# Designing a nanobody against ribosomal protein bL17

The target was bL17, a protein of the bacterial large ribosomal subunit, and the binder was a nanobody (VHH). Every structure and effect described here was computed, and none was measured.

Target sequence: MRHLRTGKKLGRTSKHRIAMTRNLVTSLIDEERVRTTLAKAKEVRRHAERIITIGRKGTLHARRLAAAYLMTPASVKKLIETIGPRYKDRPGGYTRILRLPPRPGDAAPMAFLELVDRDDSREKARQERRQKKQEAQGEQKTAS

Starting nanobody: EVQLVESGGGLVQAGGSLRLSCVASGIEVEYYVLAWYRQPPGNERDWVATISPEITFYADSVKGRFTVSRDNAKNTLYLQMNSLEPEDTATYYCWDFRNNIWGQGTLVTVSS

This is the structural model for those sequences.
């Protein structure tokens, strides 16, 4: 098999793919976990690892490079001030991929791409709000 | 295959100008985050400038004298260097952030 469908560049139009990659890396910095296809997670992982390596340096040049790549000022701030310092003594391997069940409809292989030692406090708060909403709806149904 | 090829280096007198070119293949310079770095003789590689589709940043030492631009039709990144000084003497490299690919470099020598 001489041709590869993933992990290889076609060298033609890549506008959407480049923008998608930058957006996913930005989301990973902001949320510390993203859900996507397995193929996208593998591709995006290397770019995320590189930007975190840059963020560990904490220099003005690192901030400017991050600002040229990441799509929001908030993600640049988080990278330099929070994520970079978290991994300053780690020589790499800041991310992991966790496989998920296939997506309904097209059965695409799915995964989480997440930071190791991530802060999941926002996700837990959202899950608690959803559970409380579901419990309230169930109580209304049984009260009639 | 991604390749970056720099050219346009040479010997120039202080106060002069040069334009460096970085011809890309395997990528589209319009959509990529690209940078210029330079390595003075006997020193570490220094950042010069970065360009993305949205914004351009310059090192303070070259701001106002150097300009980065793209020619999308030729798939080429340029570094216009004006008011050159002897401390600008270095090998200049272009760099592709996404693929971590460097060019071979082009030597710029600024004589006093």

Numbering runs sequentially along each chain, not by an antibody scheme.

The starting design sat on a largely helical, basic surface. Its CDR1 lay against target Ser14, Lys15 and Ile18, its CDR2 covered target Arg64, Ala67 and Ala68, and its CDR3 reached toward target His47 and Arg50. The framework contributed too, with Trp47 against target His61 and Arg64, and Asp60 in a salt bridge with that arginine. Each step edited the parent sequence, the best design up to then, and was compared with it.

## Step 1: Ser52 to Tyr

Changing Ser52 to Tyr in CDR2 made the modelled interaction much weaker. The serine had rested on target Ala68 and hydrogen-bonded to its backbone. The variant had no reliable pose, but a large ring probably could not fit so close to the helix. Ser52 stayed.

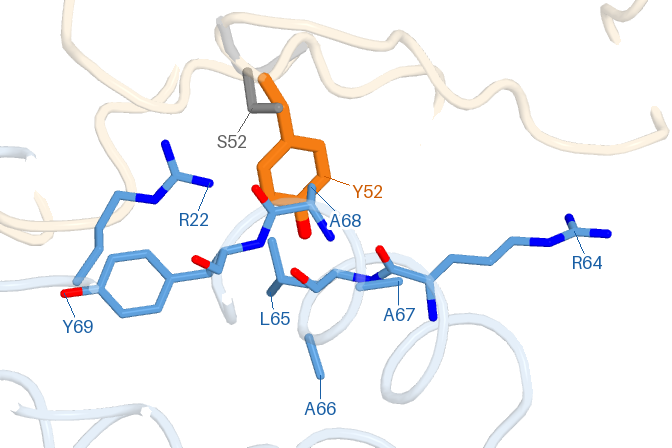
Ser52 to Tyr, laid onto the parent's pose near target Arg22, Ala68 and Tyr69, with the old side chain gray, the new one orange and target residues blue. Here and below, any dashes link polar atoms that lie close in one sampled model; some don't hold up in repeat predictions, and the text doesn't count them.

## Step 2: Ile55 to Arg

The edit Ile55 to Arg, also in CDR2, was favored by the calculation. Isoleucine had packed against target Ala68, whereas arginine made no lasting contact with the target, so the contacts did not explain the gain. Arg55 entered the parent sequence.

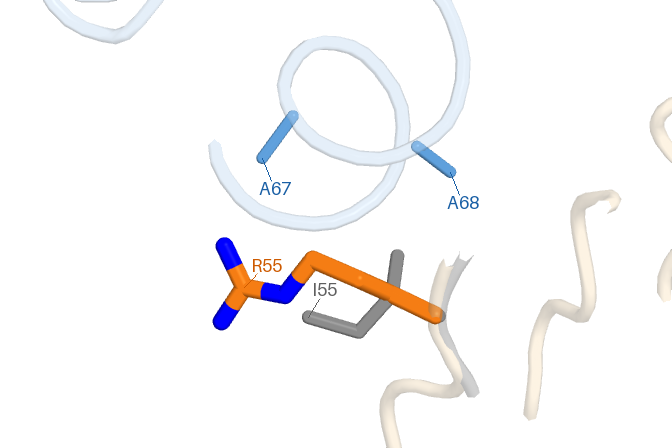
Ile55 to Arg beside target Ala67 and Ala68.

## Step 3: Thr50 to Ser, Phe57 to Val, Arg98 to Lys

Together, Thr50 to Ser, Phe57 to Val and Arg98 to Lys were predicted to diminish binding sharply. In CDR2, Thr50 had touched target Leu65 and Ala68, while Phe57 covered target Arg64, Ala67 and Ala68. In CDR3, Arg98 had a salt bridge to target Glu43 and a hydrogen bond to target Thr21. All three side chains shrank and the pose became uncertain. No single edit could be blamed, and none was kept.

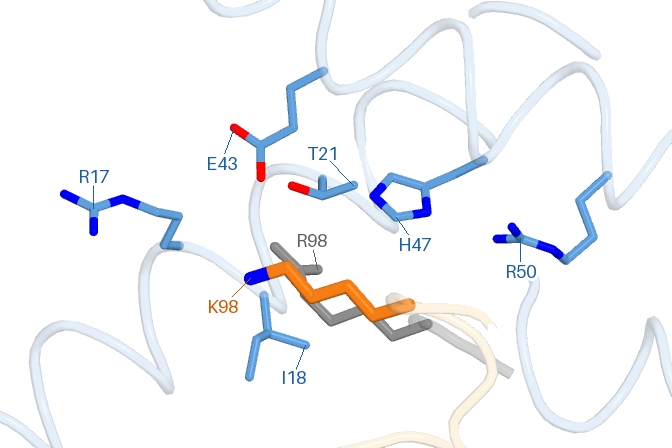
Arg98 to Lys among target Arg17, Thr21, Glu43 and His47.

## Step 4: Tyr31 to Asp

With Tyr31 to Asp in CDR1, the design scored below the parent sequence. Both side chains lay against target Lys15, but aspartate gained no salt bridge despite its opposite charge. The broad ring may have covered the lysine's hydrocarbon stem better. Tyr31 remained.

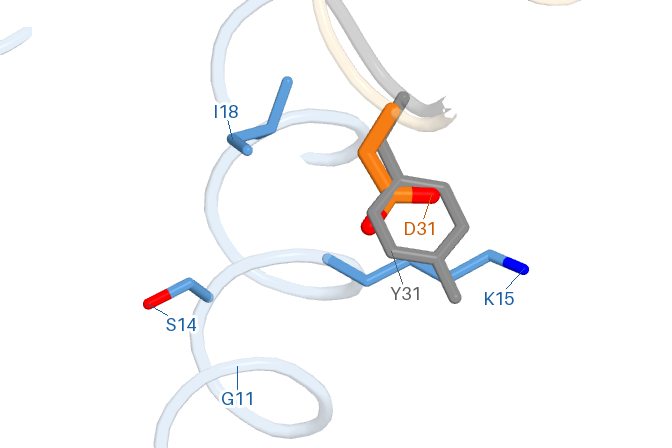
Tyr31 to Asp near target Ser14, Lys15 and Ile18.

## Step 5: Phe57 to Arg

Phe57 to Arg was strongly disfavored by the calculation, and no dependable pose emerged. The edit removed the ring from target Arg64, Ala67 and Ala68. It also introduced a positive charge where it could plausibly repel that arginine. The edit was dropped.

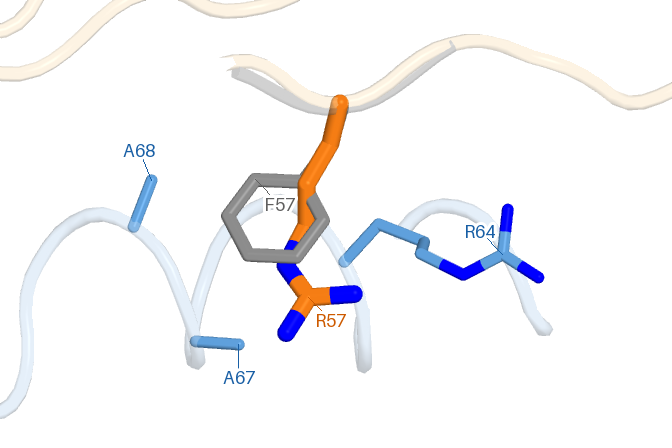
Phe57 to Arg, laid onto the parent's pose by target Arg64, Ala67 and Ala68.

## Step 6: Phe57 to Ser

After Phe57 to Ser, the modelled interaction got weaker, and the pose was again doubtful. Serine is neutral, so repulsion could not be the whole story at this position. Losing the nonpolar cover over target Arg64, Ala67 and Ala68 likely mattered in both steps. Phe57 stayed.

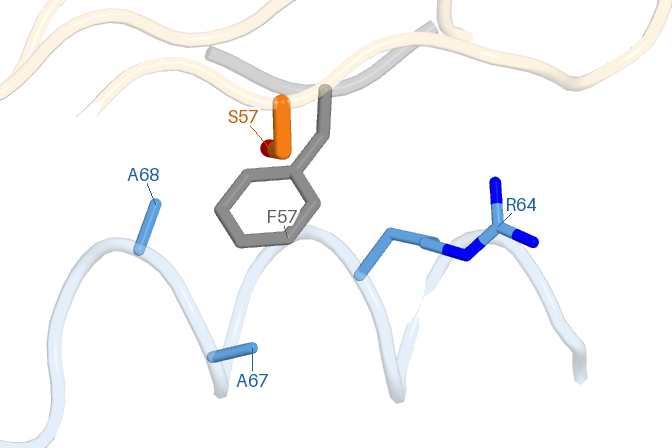
Phe57 to Ser opposite target Arg64, Ala67 and Ala68.

## Step 7: Phe97 to Arg

In CDR3, Phe97 to Arg scored far below the parent sequence. The ring had nestled among target Arg50, Ile51, Ile54 and Tyr69, with a hydrogen bond to Arg50 involving the backbone. The variant could not be placed with confidence. A charged group presumably suited neither the hydrophobic patch nor the neighboring arginine, and Phe97 was retained.

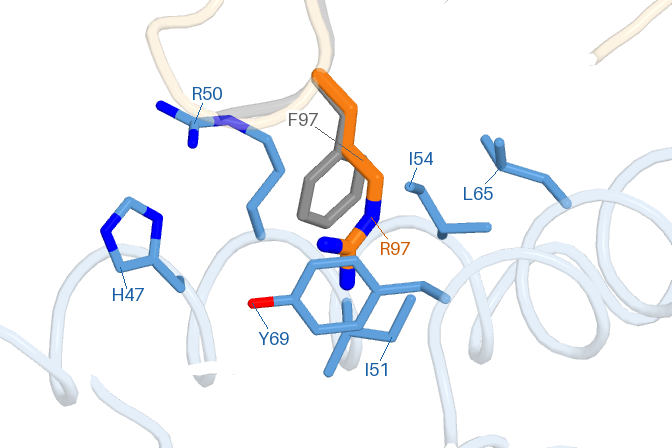
Phe97 to Arg, laid onto the parent's pose among target Arg50, Ile51, Ile54 and Tyr69.

## Step 8: Ser52 to Ala

Ser52 to Ala was predicted to diminish binding. Alanine still touched target Ala68 but, lacking a hydroxyl, lost the hydrogen bond to its backbone. Taken with step 1, this suggested a need for both small size and a hydrogen-bonding group. Serine stayed.

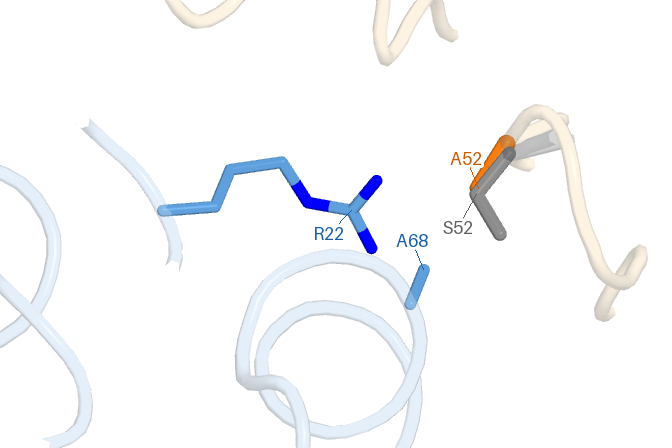
Ser52 to Ala near target Arg22 and Ala68.

## Step 9: Tyr31 to Pro, Tyr32 to Phe, Phe57 to Trp

Combining Tyr31 to Pro, Tyr32 to Phe and Phe57 to Trp left the modelled interaction far weaker, with no trustworthy pose. The two CDR1 tyrosines had rested on target Lys15 and Ile18, respectively. Proline might have distorted that loop, or tryptophan might have crowded target Arg64, Ala67 and Ala68, but the effects could not be separated. All three edits were discarded.

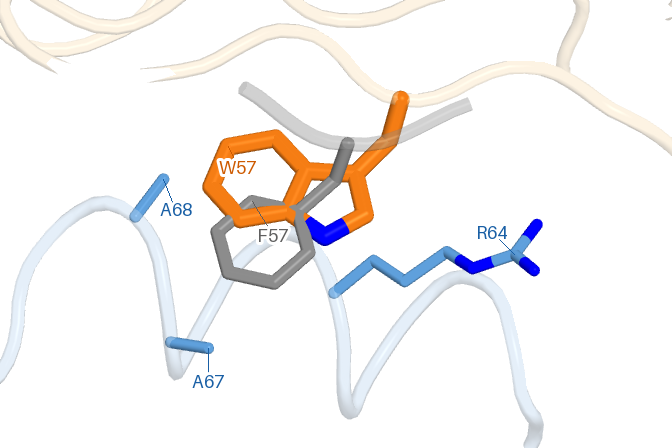
Phe57 to Trp beside target Arg64, Ala67 and Ala68.

## Step 10: Trp95 to Tyr

The calculation heavily disfavored Trp95 to Tyr in CDR3. Tryptophan had packed against target Arg50 and Leu65, and the variant found no convincing pose. Although aromatic, tyrosine may have been too small to span both residues. Trp95 remained.

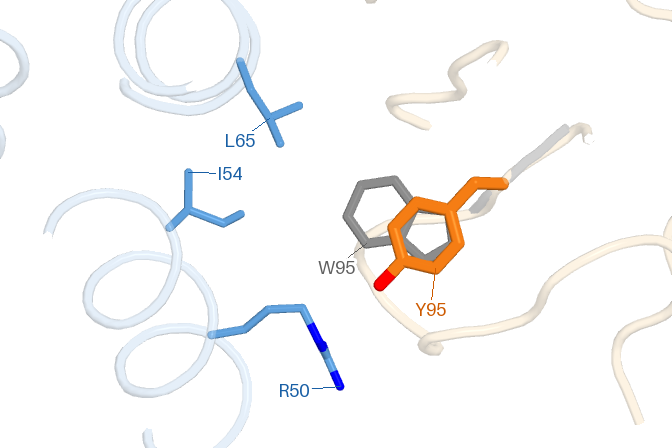
Trp95 to Tyr, laid onto the parent's pose near target Arg50, Ile54 and Leu65.

## Step 11: Pro53 to Thr, Arg98 to Gly, Asn100 to Gly

A design carrying Pro53 to Thr, Arg98 to Gly and Asn100 to Gly scored below the parent sequence. Position 53 in CDR2 only grazed target Arg22, before and after. Gly98 gave up the salt bridge to target Glu43 and the hydrogen bonds to target Thr21, His47 and Arg50. Gly100 merely brushed target Arg50, where asparagine had packed. Two glycines may also have loosened CDR3, though no edit was isolated. None was carried forward.

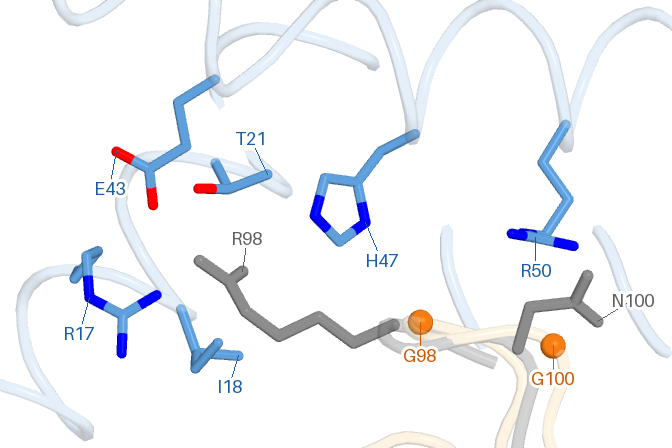
Arg98 to Gly and Asn100 to Gly near target Glu43, His47 and Arg50.

## Step 12: Glu28 to Asp, Arg55 to Val, Arg98 to Ser

Made together, Glu28 to Asp, Arg55 to Val and Arg98 to Ser were predicted to boost binding. In CDR1, the shorter Asp28 lost the hydrogen bond to target Ser14, while in CDR2, Val55 restored packing on target Ala68. Ser98 kept the backbone hydrogen bonds with target His47 and Arg50. It surrendered the links to target Glu43 and Thr21 and the packing on Ile18 and His47, but also removed a positive charge from beside target Arg17.

Renewed packing or reduced repulsion could have helped, although no edit could be credited alone. All three joined the parent sequence.

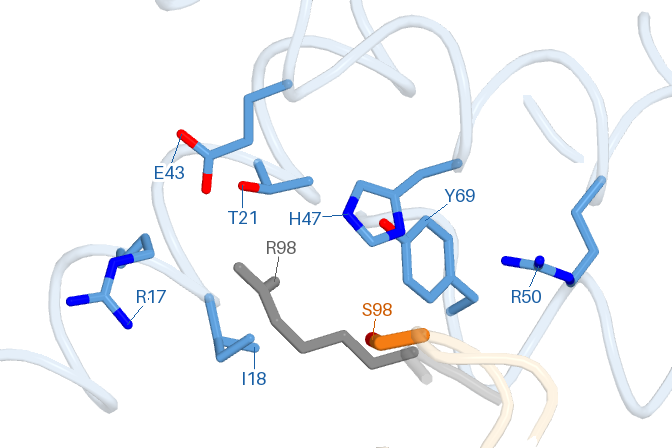
Arg98 to Ser among target Arg17, Glu43, His47 and Arg50.

## Step 13: Glu54 to Asp

The modelled interaction got weaker with Glu54 to Asp in CDR2. The salt bridge to target Arg22 survived, but binder Phe97 lost contact with target Leu65. Reaching the arginine with a shorter side chain may have shifted the nanobody. Glu54 stayed.

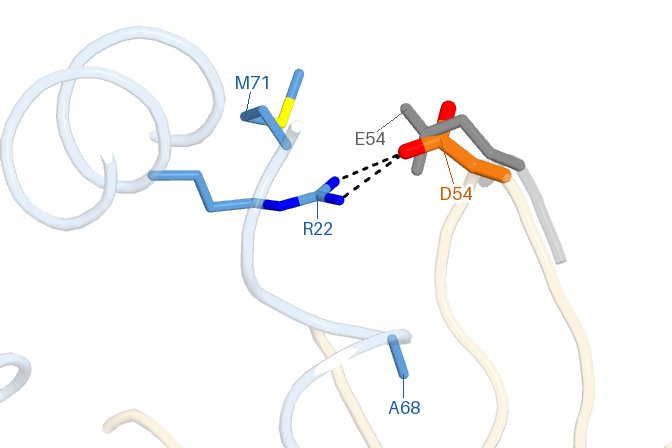
Glu54 to Asp near target Arg22, Ala68 and Met71.

## Step 14: Thr50 to Val

Thr50 to Val scored above the parent sequence. Both side chains packed on target Leu65 and Ala68, and the design improved even though binder Phe57 lost contact with Ala68. Valine has threonine's shape with a methyl in place of the hydroxyl, which probably suited these nonpolar neighbors better. Val50 was carried forward.

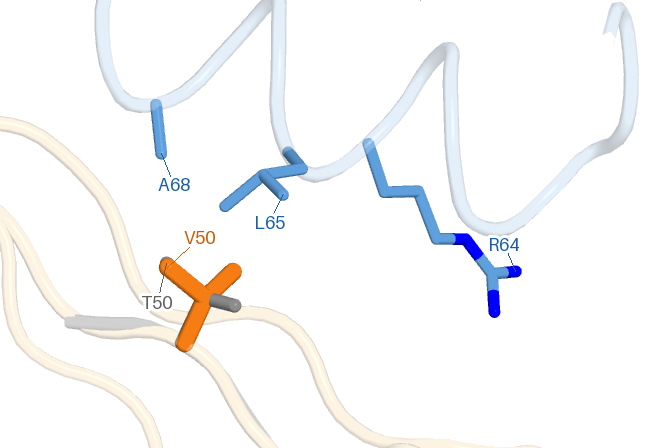
Thr50 to Val against target Leu65 and Ala68.

## Step 15: Asn100 to Ile

Asn100 to Ile in CDR3 was disfavored by the calculation. Asparagine had lain against target Arg50, but isoleucine held no consistent contact. The branched, nonpolar side chain may have been a poor partner for that charged residue. Asn100 remained.

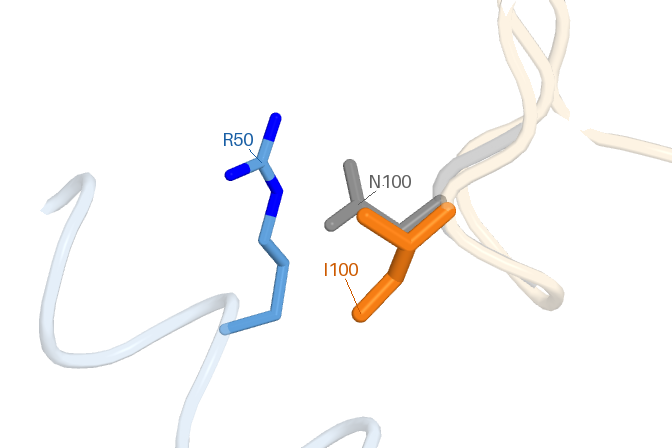
Asn100 to Ile beside target Arg50.

## Step 16: Val55 to Ile

Val55 to Ile, a return to the starting residue, was predicted to diminish binding greatly. Isoleucine still packed on target Ala68, and binder Tyr31 gained contact with target Ile18. However, binder Trp47, Val50 and Phe57 lost their packing on target Arg64, Ala68 and Ala67, respectively. The extra carbon may have nudged the nanobody off this helix, whereas the flexible arginine of step 2 could have swung away. Val55 stayed.

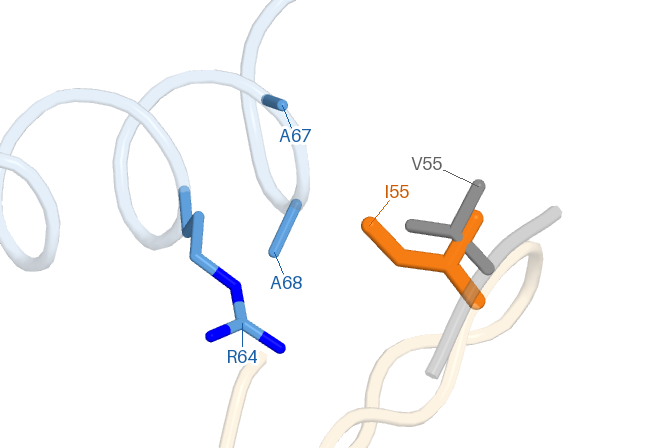
Val55 to Ile near target Arg64, Ala67 and Ala68.

## The resulting design

The best design came from step 14 and differed from the start by Glu28 to Asp, Thr50 to Val, Ile55 to Val and Arg98 to Ser. Its interface was predicted with confidence, and it scored far above the starting design.

Final nanobody: EVQLVESGGGLVQAGGSLRLSCVASGIDVEYYVLAWYRQPPGNERDWVAVISPEVTFYADSVKGRFTVSRDNAKNTLYLQMNSLEPEDTATYYCWDFSNNIWGQGTLVTVSS

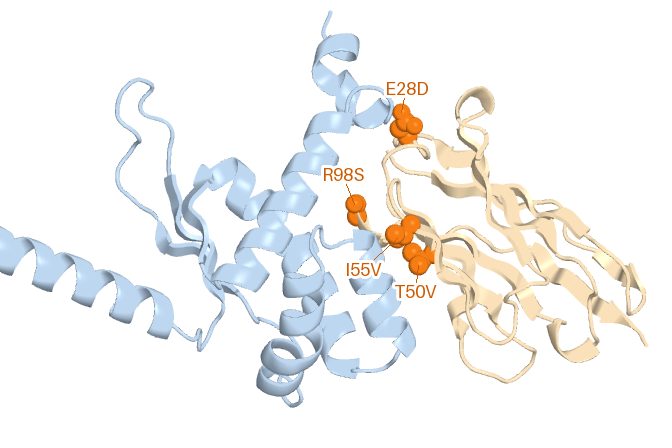
The whole final complex, with the target pale blue, the binder pale orange and side chains that differ from the start as orange spheres.

## What this target wants from a binder

The predictions favored close nonpolar packing on the target helix bearing Arg64, Leu65, Ala67 and Ala68, supplied by binder Phe57 and Val50, with valine preferred to isoleucine at 55. In CDR3, they favored the large rings of Trp95 and Phe97 against target Arg50 and its hydrophobic neighbors. Binder Tyr31 suited target Lys15 better than an acid did.

The favored polar contacts were specific: a small hydroxyl at binder position 52 for the backbone of target Ala68, the reach of Glu54 for target Arg22, and Asn100 beside target Arg50. Binder Asp60 paired with target Arg64 but was never varied. Asp28 and Ser98 were accepted only as part of a group, which suggested that the salt bridge to target Glu43 was dispensable.

The calculations argued against bulk at binder position 52, positive charge at 57 or 97, and smaller side chains in place of the interface's aromatic rings.